The binder covers a largely hydrophobic surface of a tail fiber assembly protein, where two loops lie beside short helical segments and a strand. It is a nanobody (VHH), and its residues are numbered sequentially rather than by an antibody scheme. All structures, and all verdicts on whether a mutation helps, harms or spares binding, come from computation rather than measurement.

Target sequence: MQLSFFNFTEYNPQRTAETLPLIKQGVVFIKDNNGNDWRKLAKELAKNKELVHYIVVDKYNAVAAYANDPTLLFPVNCDLYIVESVPVDKFADCYYEWSYVNGKFVKHSELQKVIAEERLQEEQAWVEGQLDTEEDEERIIALHKFRADLLLLVMSDAPHIDWPVRP

Starting binder: QVQLVETGGGLVQAGGSLRLSCAASGNIFSIIYMGWFRQAPGKQRELVAAISNAMFTKYADSVKGRFTISRDNTKGSVYLQMNSLKPEDTAVYYCAAEPGFFISLQFAYWGRGTQVTVSS

Modelled complex:
Amino acid sequence: MQLSFFNFTEYNPQRTAETLPLIKQGVVFIKDNNGNDWRKLAKELAKNKELVHYIVVDKYNAVAAYANDPTLLFPVNCDLYIVESVPVDKFADCYYEWSYVNGKFVKHSELQKVIAEERLQEEQAWVEGQLDTEEDEERIIALHKFRADLLLLVMSDAPHIDWPVRP
Amino acid sequence: QVQLVETGGGLVQAGGSLRLSCAASGNIFSIIYMGWFRQAPGKQRELVAAISNAMFTKYADSVKGRFTISRDNTKGSVYLQMNSLKPEDTAVYYCAAEPGFFISLQFAYWGRGTQVTVSS
């Protein structure tokens, strides 16, 4: 049996005798797309004493965190998966080495480099299209700077690339 | 970058109490776990207690019921209330913090430690 919890985002909880002390202490409340609160969900999941693999997957499909005890995780802006197995021993030591795509683990560096290269091609095509039709001199200067900044990017740094902002 | 500064250590008689404080500075909102470790002379460093930014707690068996960890995320601080102290609690106590999403219980940041001495 496999469980998935998608897109944990911050929210403001109802103020009750239970939540007020936590709010005062600065606890950040997150819930998934179905409204499952993380604090409550993690406690329920932790009742399972069998060996369970929990992975946190970010928006780039990278495995950002892993634990057998879900209370060790905080999946903000990420998805949480319960998986039957992990690809290697000592998976907890594999910080950002793997991606999780369509139920399968793929080496992160290879996948993220390909994704970054595809994005670079998209940004280059976009800026060339803008320059073909743009008439405003200030925006033309900004577009040339944007294009030049794209040439300075190092794709092997993926996914930690400082993408320039489209003018 | 996170810096941690412990306070509250000292000498106390067995059965007494101490409260340790640790103040984090820098990127404090990225910290998922904060905790206390201790190391007695000639012993390995051991986890005493840890607390997440969602207030989940873990305690070493040797301190359950006697020690209480607490945390204030708005101040970036963690506290350890130590009651019913025993001579075997004598150690240097270290504050530790783990930022980001990667959690292996390998804490990335450490304080310099504060000495706790419990006399019989």
């Amino acid at each position: 049996m496999q469980l998935s919890f998608f897109n944990f985002t911050e929210y403001n909880p109802q103020r009750t005798a239970e939540t007020l002390p936590l709010i005062k202490q600065g606890v950040v409340f997150i819930k998934d797309n179905n409204g499952n609160d993380w604090r409550k969900l993690a406690k329920e999941l932790a009742k399972n004493k069998e060996l369970v693999h929990y992975i946190v997957v970010d928006k780039y499909n990278a495995v950002a965190a892993y634990a057998n005890d879900p209370t060790l995780l905080f999946p903000v802006n990420c998805d949480l998966y319960i998986v039957e197995s992990v690809p290697v021993d000592k998976f907890a030591d594999c910080y950002y080495e793997w991606s999780y795509v369509n139920g399968k683990f793929v080496k992160h560096s290879e996948l993220q480099k390909v994704i970054a290269e595809e994005r670079l091609q998209e940004e280059q095509a976009w800026v060339e299209g803008q320059l073909d039709t743009e008439e405003d001199e200030e925006r033309i200067i900004a577009l040339h700077k944007f294009r030049a900044d794209l040439l300075l990017l190092v794709m092997s740094d993926a996914p930690h690339i400082d993408w320039p902002v489209r003018p | 970058q996170v810096q941690l500064v412990e306070t509250g250590g000292g000498l106390v008689q067995a059965g007494g109490s101490l409260r340790l404080s640790c103040a984090a500075s820098g990127n404090i909102f990225s910290i998922i776990y904060m905790g206390w470790f201790r190391q007695a002379p000639g012993k390995q460093r051991e986890l005493v207690a840890a607390i997440s930014n969602a207030m989940f707690t873990k305690y070493a068996d040797s301190v359950k019921g006697r020690f209480t960890i607490s945390r204030d995320n708005t101040k970036g601080s963690v506290y350890l209330q130590m009651n019913s102290l025993k001579p075997e609690d004598t150690a240097v106590y270290y504050c530790a913090a783990e930022p980001g999403f990667f959690i292996s219980l390998q804490f990335a940041y450490w304080g310099r430690g504060t000495q706790v001495t419990v006399s019989s």

The starting binder is the first working design, and each new design is built on and compared with the current one.

## Design 1: F56R/F101V

Binder Phe56 (CDR2) lies against target Arg39, Ala42, Lys43 and Thr71, and Phe101 (CDR3) against target Ala64 and Val76. Checked in silico, F56R/F101V looks like a downgrade. No reliable complex emerges. An arginine beside two basic target residues may be repelled, but the smaller valine could also be responsible.

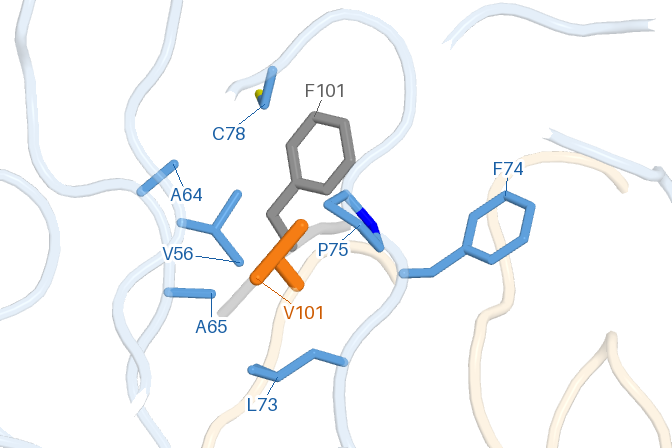
F101V overlaid on the earlier design's pose near target Ala64, Ala65 and Phe74, with the old side chain gray, the new one orange and target residues blue. Dashes in these pictures mark polar contacts in a single prediction; the discussion ignores those that don't recur across predictions.

## Design 2: F101L

Binder Phe101, which touches target Ala64 and Val76, becomes leucine. What F101L produces is essentially unaltered predicted binding, and the working design stays. The leucine only grazes target Ala64 and Ala65, suggesting that an aromatic ring is dispensable here.

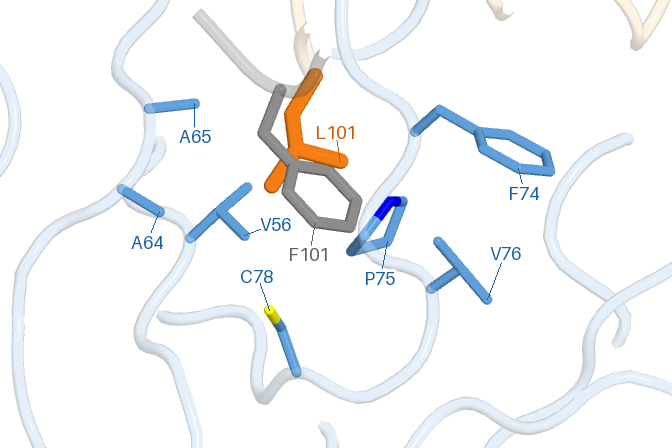
F101L near target Ala64, Ala65 and Val76.

## Design 3: M55G/K58H

In CDR2, Met55 rests on target Gln25 and Val27, while Lys58 forms a salt bridge with target Asp69 and touches Leu72. In the M55G/K58H variant the modelled interaction is strengthened, and this becomes the working design.

Gly55 just brushes target Val27. His58 gives up the salt bridge, but hydrogen-bonds to the backbone of target Thr71 and lies against Thr71 and Leu72. Binder Tyr33 gains a hydrogen bond to the target Leu72 backbone, and binder Asn53 now touches target Val28 and pairs with its backbone. CDR2 may be settling closer, though neither mutation can be credited alone.

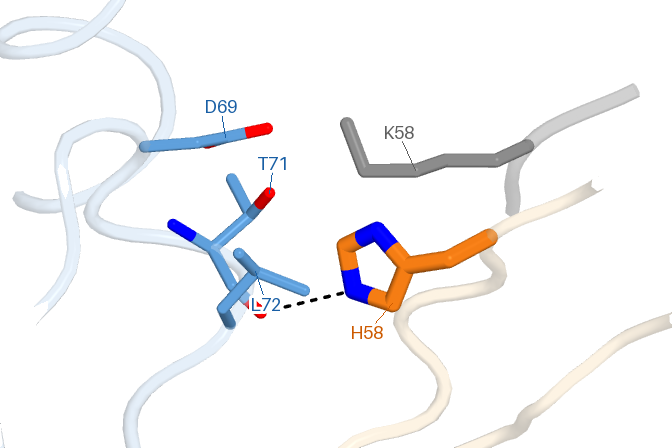
K58H near target Asp69, Thr71 and Leu72.

## Design 4: F101L

In this new background, binder Phe101 touches target Ala64. The binder bearing F101L is predicted to stick better than the working design, and replaces it. Leu101 forms a backbone hydrogen bond with target Phe74, while binder Phe102 gains contact with target Ala65 and Ile103 with target Leu72. The smaller side chain may let CDR3 approach more closely. Since the same mutation is neutral in design 2, its benefit seems to depend on the CDR2 changes.

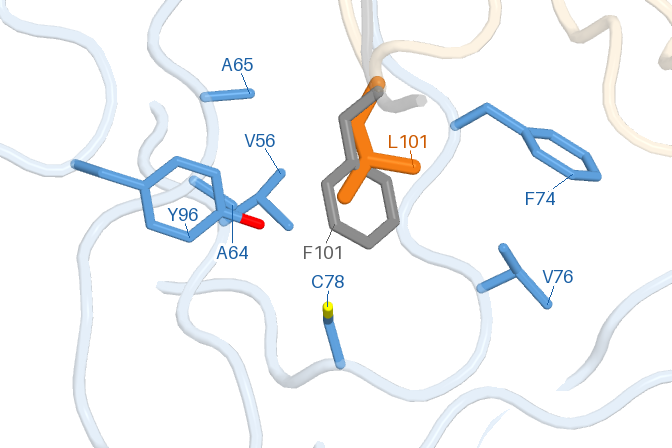
F101L near target Ala64, Phe74 and Val76.

## Design 5: N53Y/F56S

Binder Asn53 pairs with the target Val28 backbone and touches Val28 and Phe74; binder Phe56 meets target Arg39, Ala42, Lys43 and Thr71. Consider N53Y/F56S, which worsens predicted binding sharply and is dropped. The binder cannot be placed with confidence. Serine offers almost none of the ring's nonpolar surface and tyrosine adds bulk, so either could contribute.

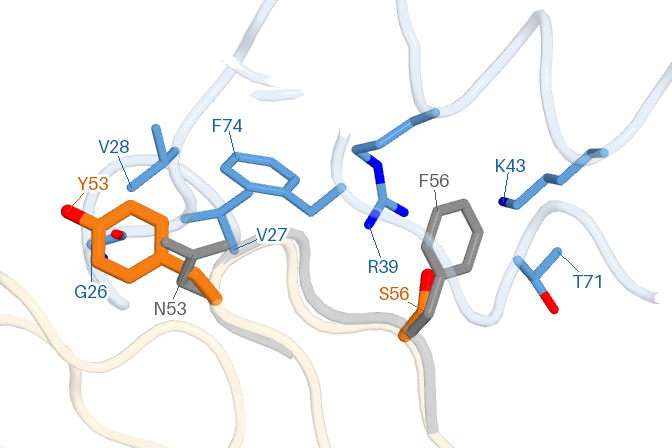
F56S and N53Y overlaid on the earlier design's pose near target Val28, Arg39, Lys43 and Phe74.

## Design 6: N53Y/I103V

Binder Asn53 sits against target Val28 and Phe74, and Ile103 (CDR3) against target Leu72. Evaluated in silico, N53Y/I103V looks like a major downgrade and is discarded. Again there is no dependable complex to inspect. Crowding at position 53 and a shorter reach at 103 are both plausible causes.

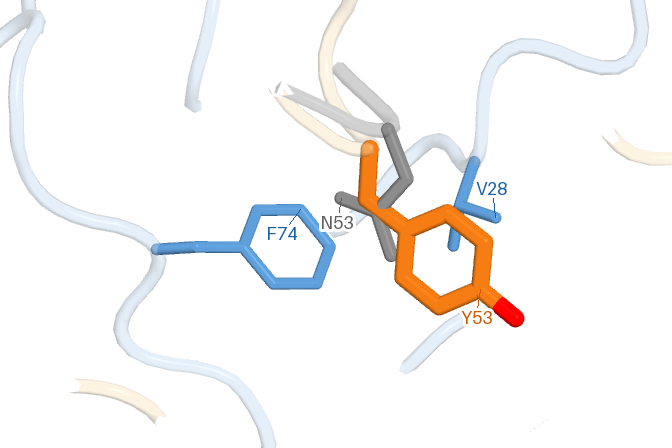
N53Y near target Val28 and Phe74.

## Design 7: N53Y

Binder Asn53, beside target Val28 and Phe74, is now mutated alone. What N53Y produces is weaker predicted binding, so it is not kept. Tyr53 retains the asparagine's contacts and backbone hydrogen bond, but binder Phe102 loses touch with target Ala65. The large ring may shift the binder. The loss is milder than in designs 5 and 6, implying that F56S and I103V each add harm there.

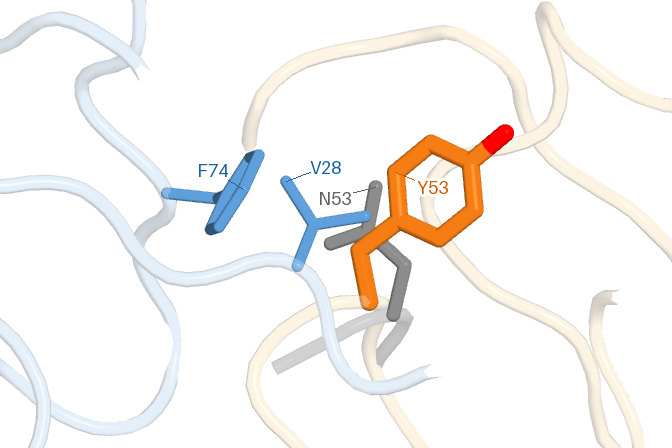
N53Y alone, beside target Val28 and Phe74.

## Design 8: F56I

Binder Phe56 bridges target Thr71 and the helix carrying Arg39, Ala42 and Lys43. In the F56I variant the modelled interaction is greatly weakened, and the mutation is rejected. No trustworthy arrangement is found. Hydrophobicity alone appears insufficient: a flat ring probably covers the aliphatic stems of the target's arginine and lysine better than a branched chain can.

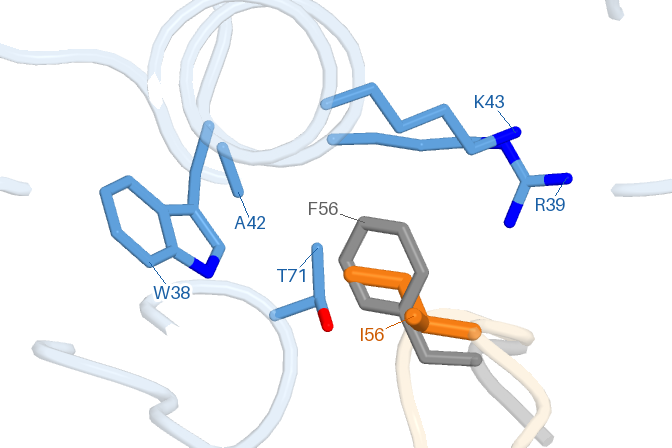
F56I near target Arg39, Ala42, Lys43 and Thr71.

## Design 9: F102V

Binder Phe102 (CDR3) contacts target Ala65 and Tyr95. The binder bearing F102V is expected to stick better, and becomes the working design. Val102 touches target Ala65, Leu72 and Leu73, and binder Ile103 gains a backbone hydrogen bond with target Leu72. A compact side chain apparently fits among these residues and lets the two backbones meet.

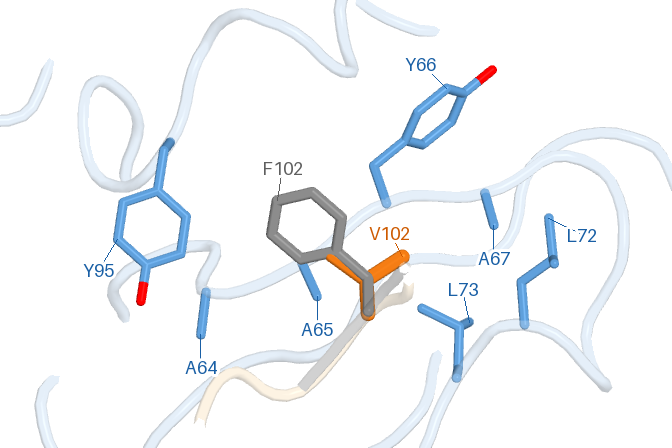
F102V near target Ala65, Leu72, Leu73 and Tyr95.

## Design 10: H58M/L101M

Binder His58 hydrogen-bonds to the target Thr71 backbone and touches Thr71 and Leu72; binder Leu101 pairs with the target Phe74 backbone. Consider H58M/L101M, which greatly worsens predicted binding and is set aside. Met101 keeps the backbone bond and reaches target Cys78. Met58 retains only the Leu72 contact, and binder Ile103 loses its packing against that residue. The missing histidine hydrogen bond is a plausible cause, but the two mutations are not separated.

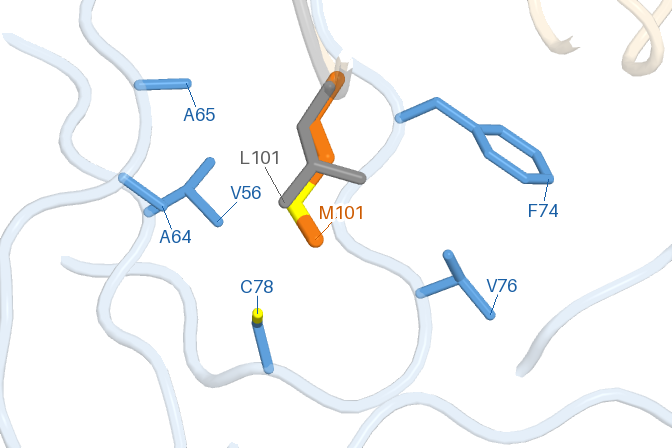
L101M near target Phe74, Val76 and Cys78.

## Design 11: Q106P

Binder Gln106 (CDR3) has no lasting contact with the target. Checked in silico, Q106P looks like a wash and is not adopted. Proline also makes no stable contact, and the loop seems to tolerate its constrained backbone.

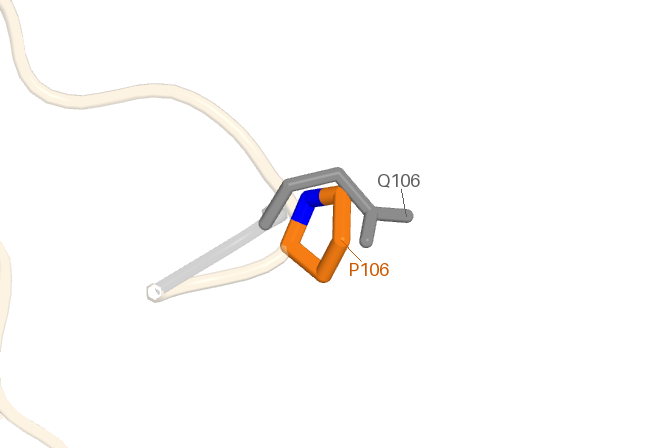
Q106P, with no target residue close enough to be drawn.

## Design 12: Y33F/L105R

Binder Tyr33 (CDR1) hydrogen-bonds to the backbone of target Leu72 and Phe74, while Leu105 (CDR3) by now has no persistent contact. What Y33F/L105R produces is tighter predicted binding, and both mutations are carried forward. Phe33 lies against target Leu72, Leu73 and Phe74, and Arg105 lightly touches target Asp93. Nonpolar packing may suit this loop better than a buried hydroxyl, and the opposite charges may help, but their shares are unknown.

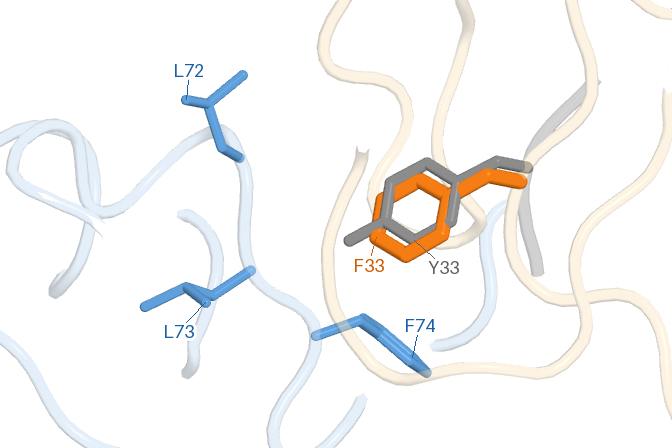
Y33F near target Leu72, Leu73 and Phe74.

## Design 13: I32V

Binder Ile32 (CDR1) leans on target Phe74. In the I32V variant the modelled interaction is preserved, and the working design is unchanged. Valine reaches the same ring, so isoleucine's extra carbon probably contributes little.

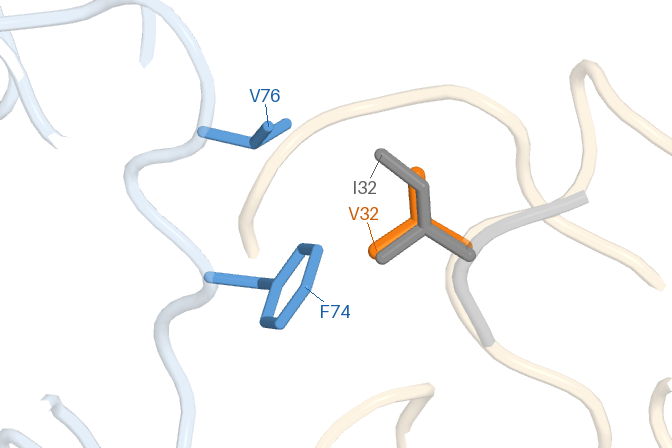
I32V near target Phe74 and Val76.

## Design 14: N53L/I103L

Binder Asn53 touches target Val28 and Phe74 and pairs with the Val28 backbone; binder Ile103 touches target Leu72 and pairs with its backbone. The binder bearing N53L/I103L is predicted to stick better and takes over as the working design. Both leucines keep the same partners, so the contacts alone do not explain the gain. Leu53 may suit its nonpolar neighbours without the bulk of tyrosine, although Leu103 could equally be responsible.

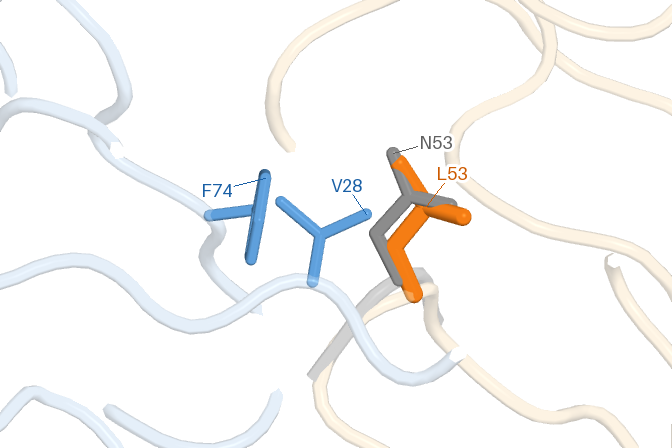
N53L near target Val28 and Phe74.

## Design 15: G55I/S104Y

Binder Gly55 skims target Val27 and Arg39, and Ser104 (CDR3) makes no consistent contact. Consider G55I/S104Y, which worsens predicted binding and is not retained. Ile55 rests on target Val27, Tyr104 finds no steady partner, and binder Val102 loses a contact with target Tyr95. Either larger side chain might disturb the seating of its loop.

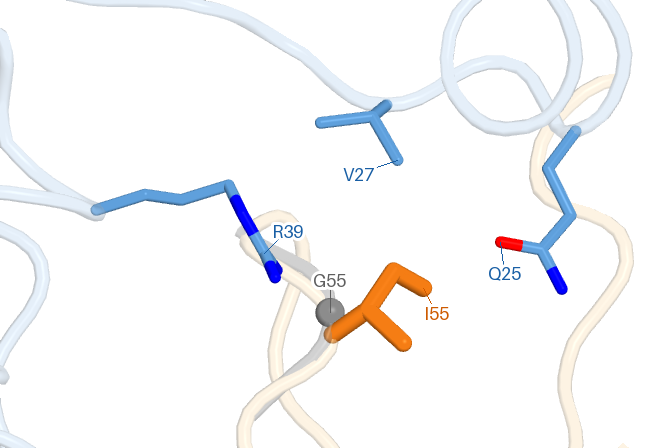
G55I near target Gln25, Val27 and Arg39.

## Design 16: G55N/L101I

Binder Gly55 lies just within reach of target Val27 and Arg39, and Leu101 pairs with the target Phe74 backbone. Assessed in silico, G55N/L101I looks neutral, so the working design stands. Asn55 hydrogen-bonds to target Gln25 and touches Val27. Ile101 keeps the backbone bond and meets target Val56, Ala65 and Phe74. The added contacts bring no evident net gain, and opposing effects cannot be excluded.

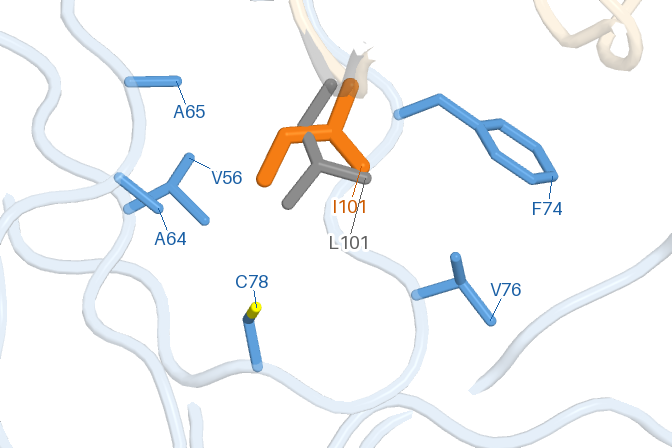
L101I near target Val56, Ala65 and Phe74.

## Design 17: F56T

Binder Phe56 still lies against target Arg39, Ala42, Lys43 and Thr71. What F56T produces is much weaker predicted binding, and phenylalanine stays. Threonine makes only glancing contact with target Arg39 and Thr71, and is probably too short to span the site.

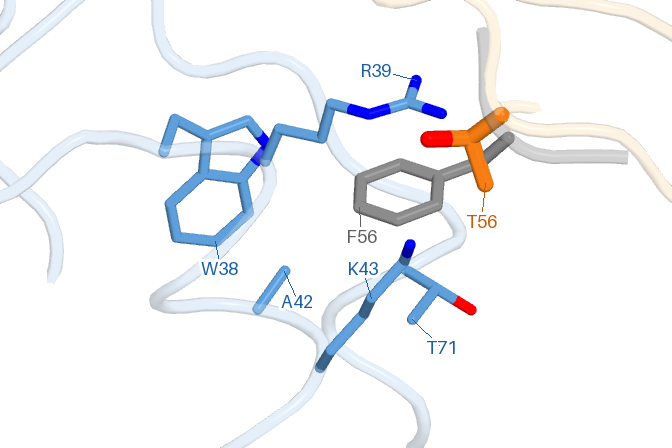
F56T near target Arg39, Ala42, Lys43 and Thr71.

## The final design and the target's preferences

Design 14 is the best overall. It carries Y33F/N53L/M55G/K58H/F101L/F102V/I103L/L105R, has a confidently modelled interface, and is predicted to bind far better than the starting binder.

Final binder: QVQLVETGGGLVQAGGSLRLSCAASGNIFSIIFMGWFRQAPGKQRELVAAISLAGFTHYADSVKGRFTISRDNTKGSVYLQMNSLKPEDTAVYYCAAEPGLVLSRQFAYWGRGTQVTVSS

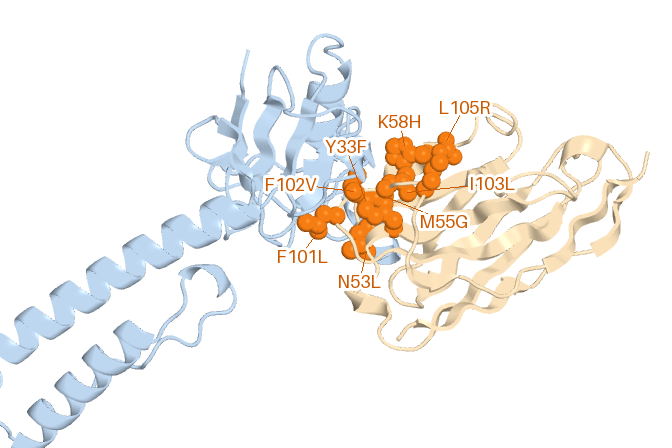
The final complex, with the target pale blue, the binder pale orange and side chains that differ from the start shown as orange spheres.

The predictions favor a binder that surrounds the target segment from Thr71 to Phe74 with nonpolar side chains and backbone hydrogen bonds. In CDR3, they favor leucine over phenylalanine at 101 once CDR2 is altered, and a compact valine at 102, with positions 101 and 103 pairing with the backbone of target Phe74 and Leu72. In CDR1, isoleucine or valine serves at 32. Binder Phe33, Leu53, Leu103 and His58, which bonds to the target Thr71 backbone, all belong to the preferred design, though each arrives with a second mutation. Backbone bonds from binder Leu53 to target Val28, Ala54 to target Arg39, and framework Asn73 to target Gln25 and Gly26 complete the interface.

The clearest predicted preference is to keep phenylalanine at binder position 56, against the target's Arg39–Lys43 helix, since every design that replaces it fares worse. The predictions also disfavor tyrosine at 53 and, less certainly, valine at 103 and the paired mutations H58M/L101M and G55I/S104Y.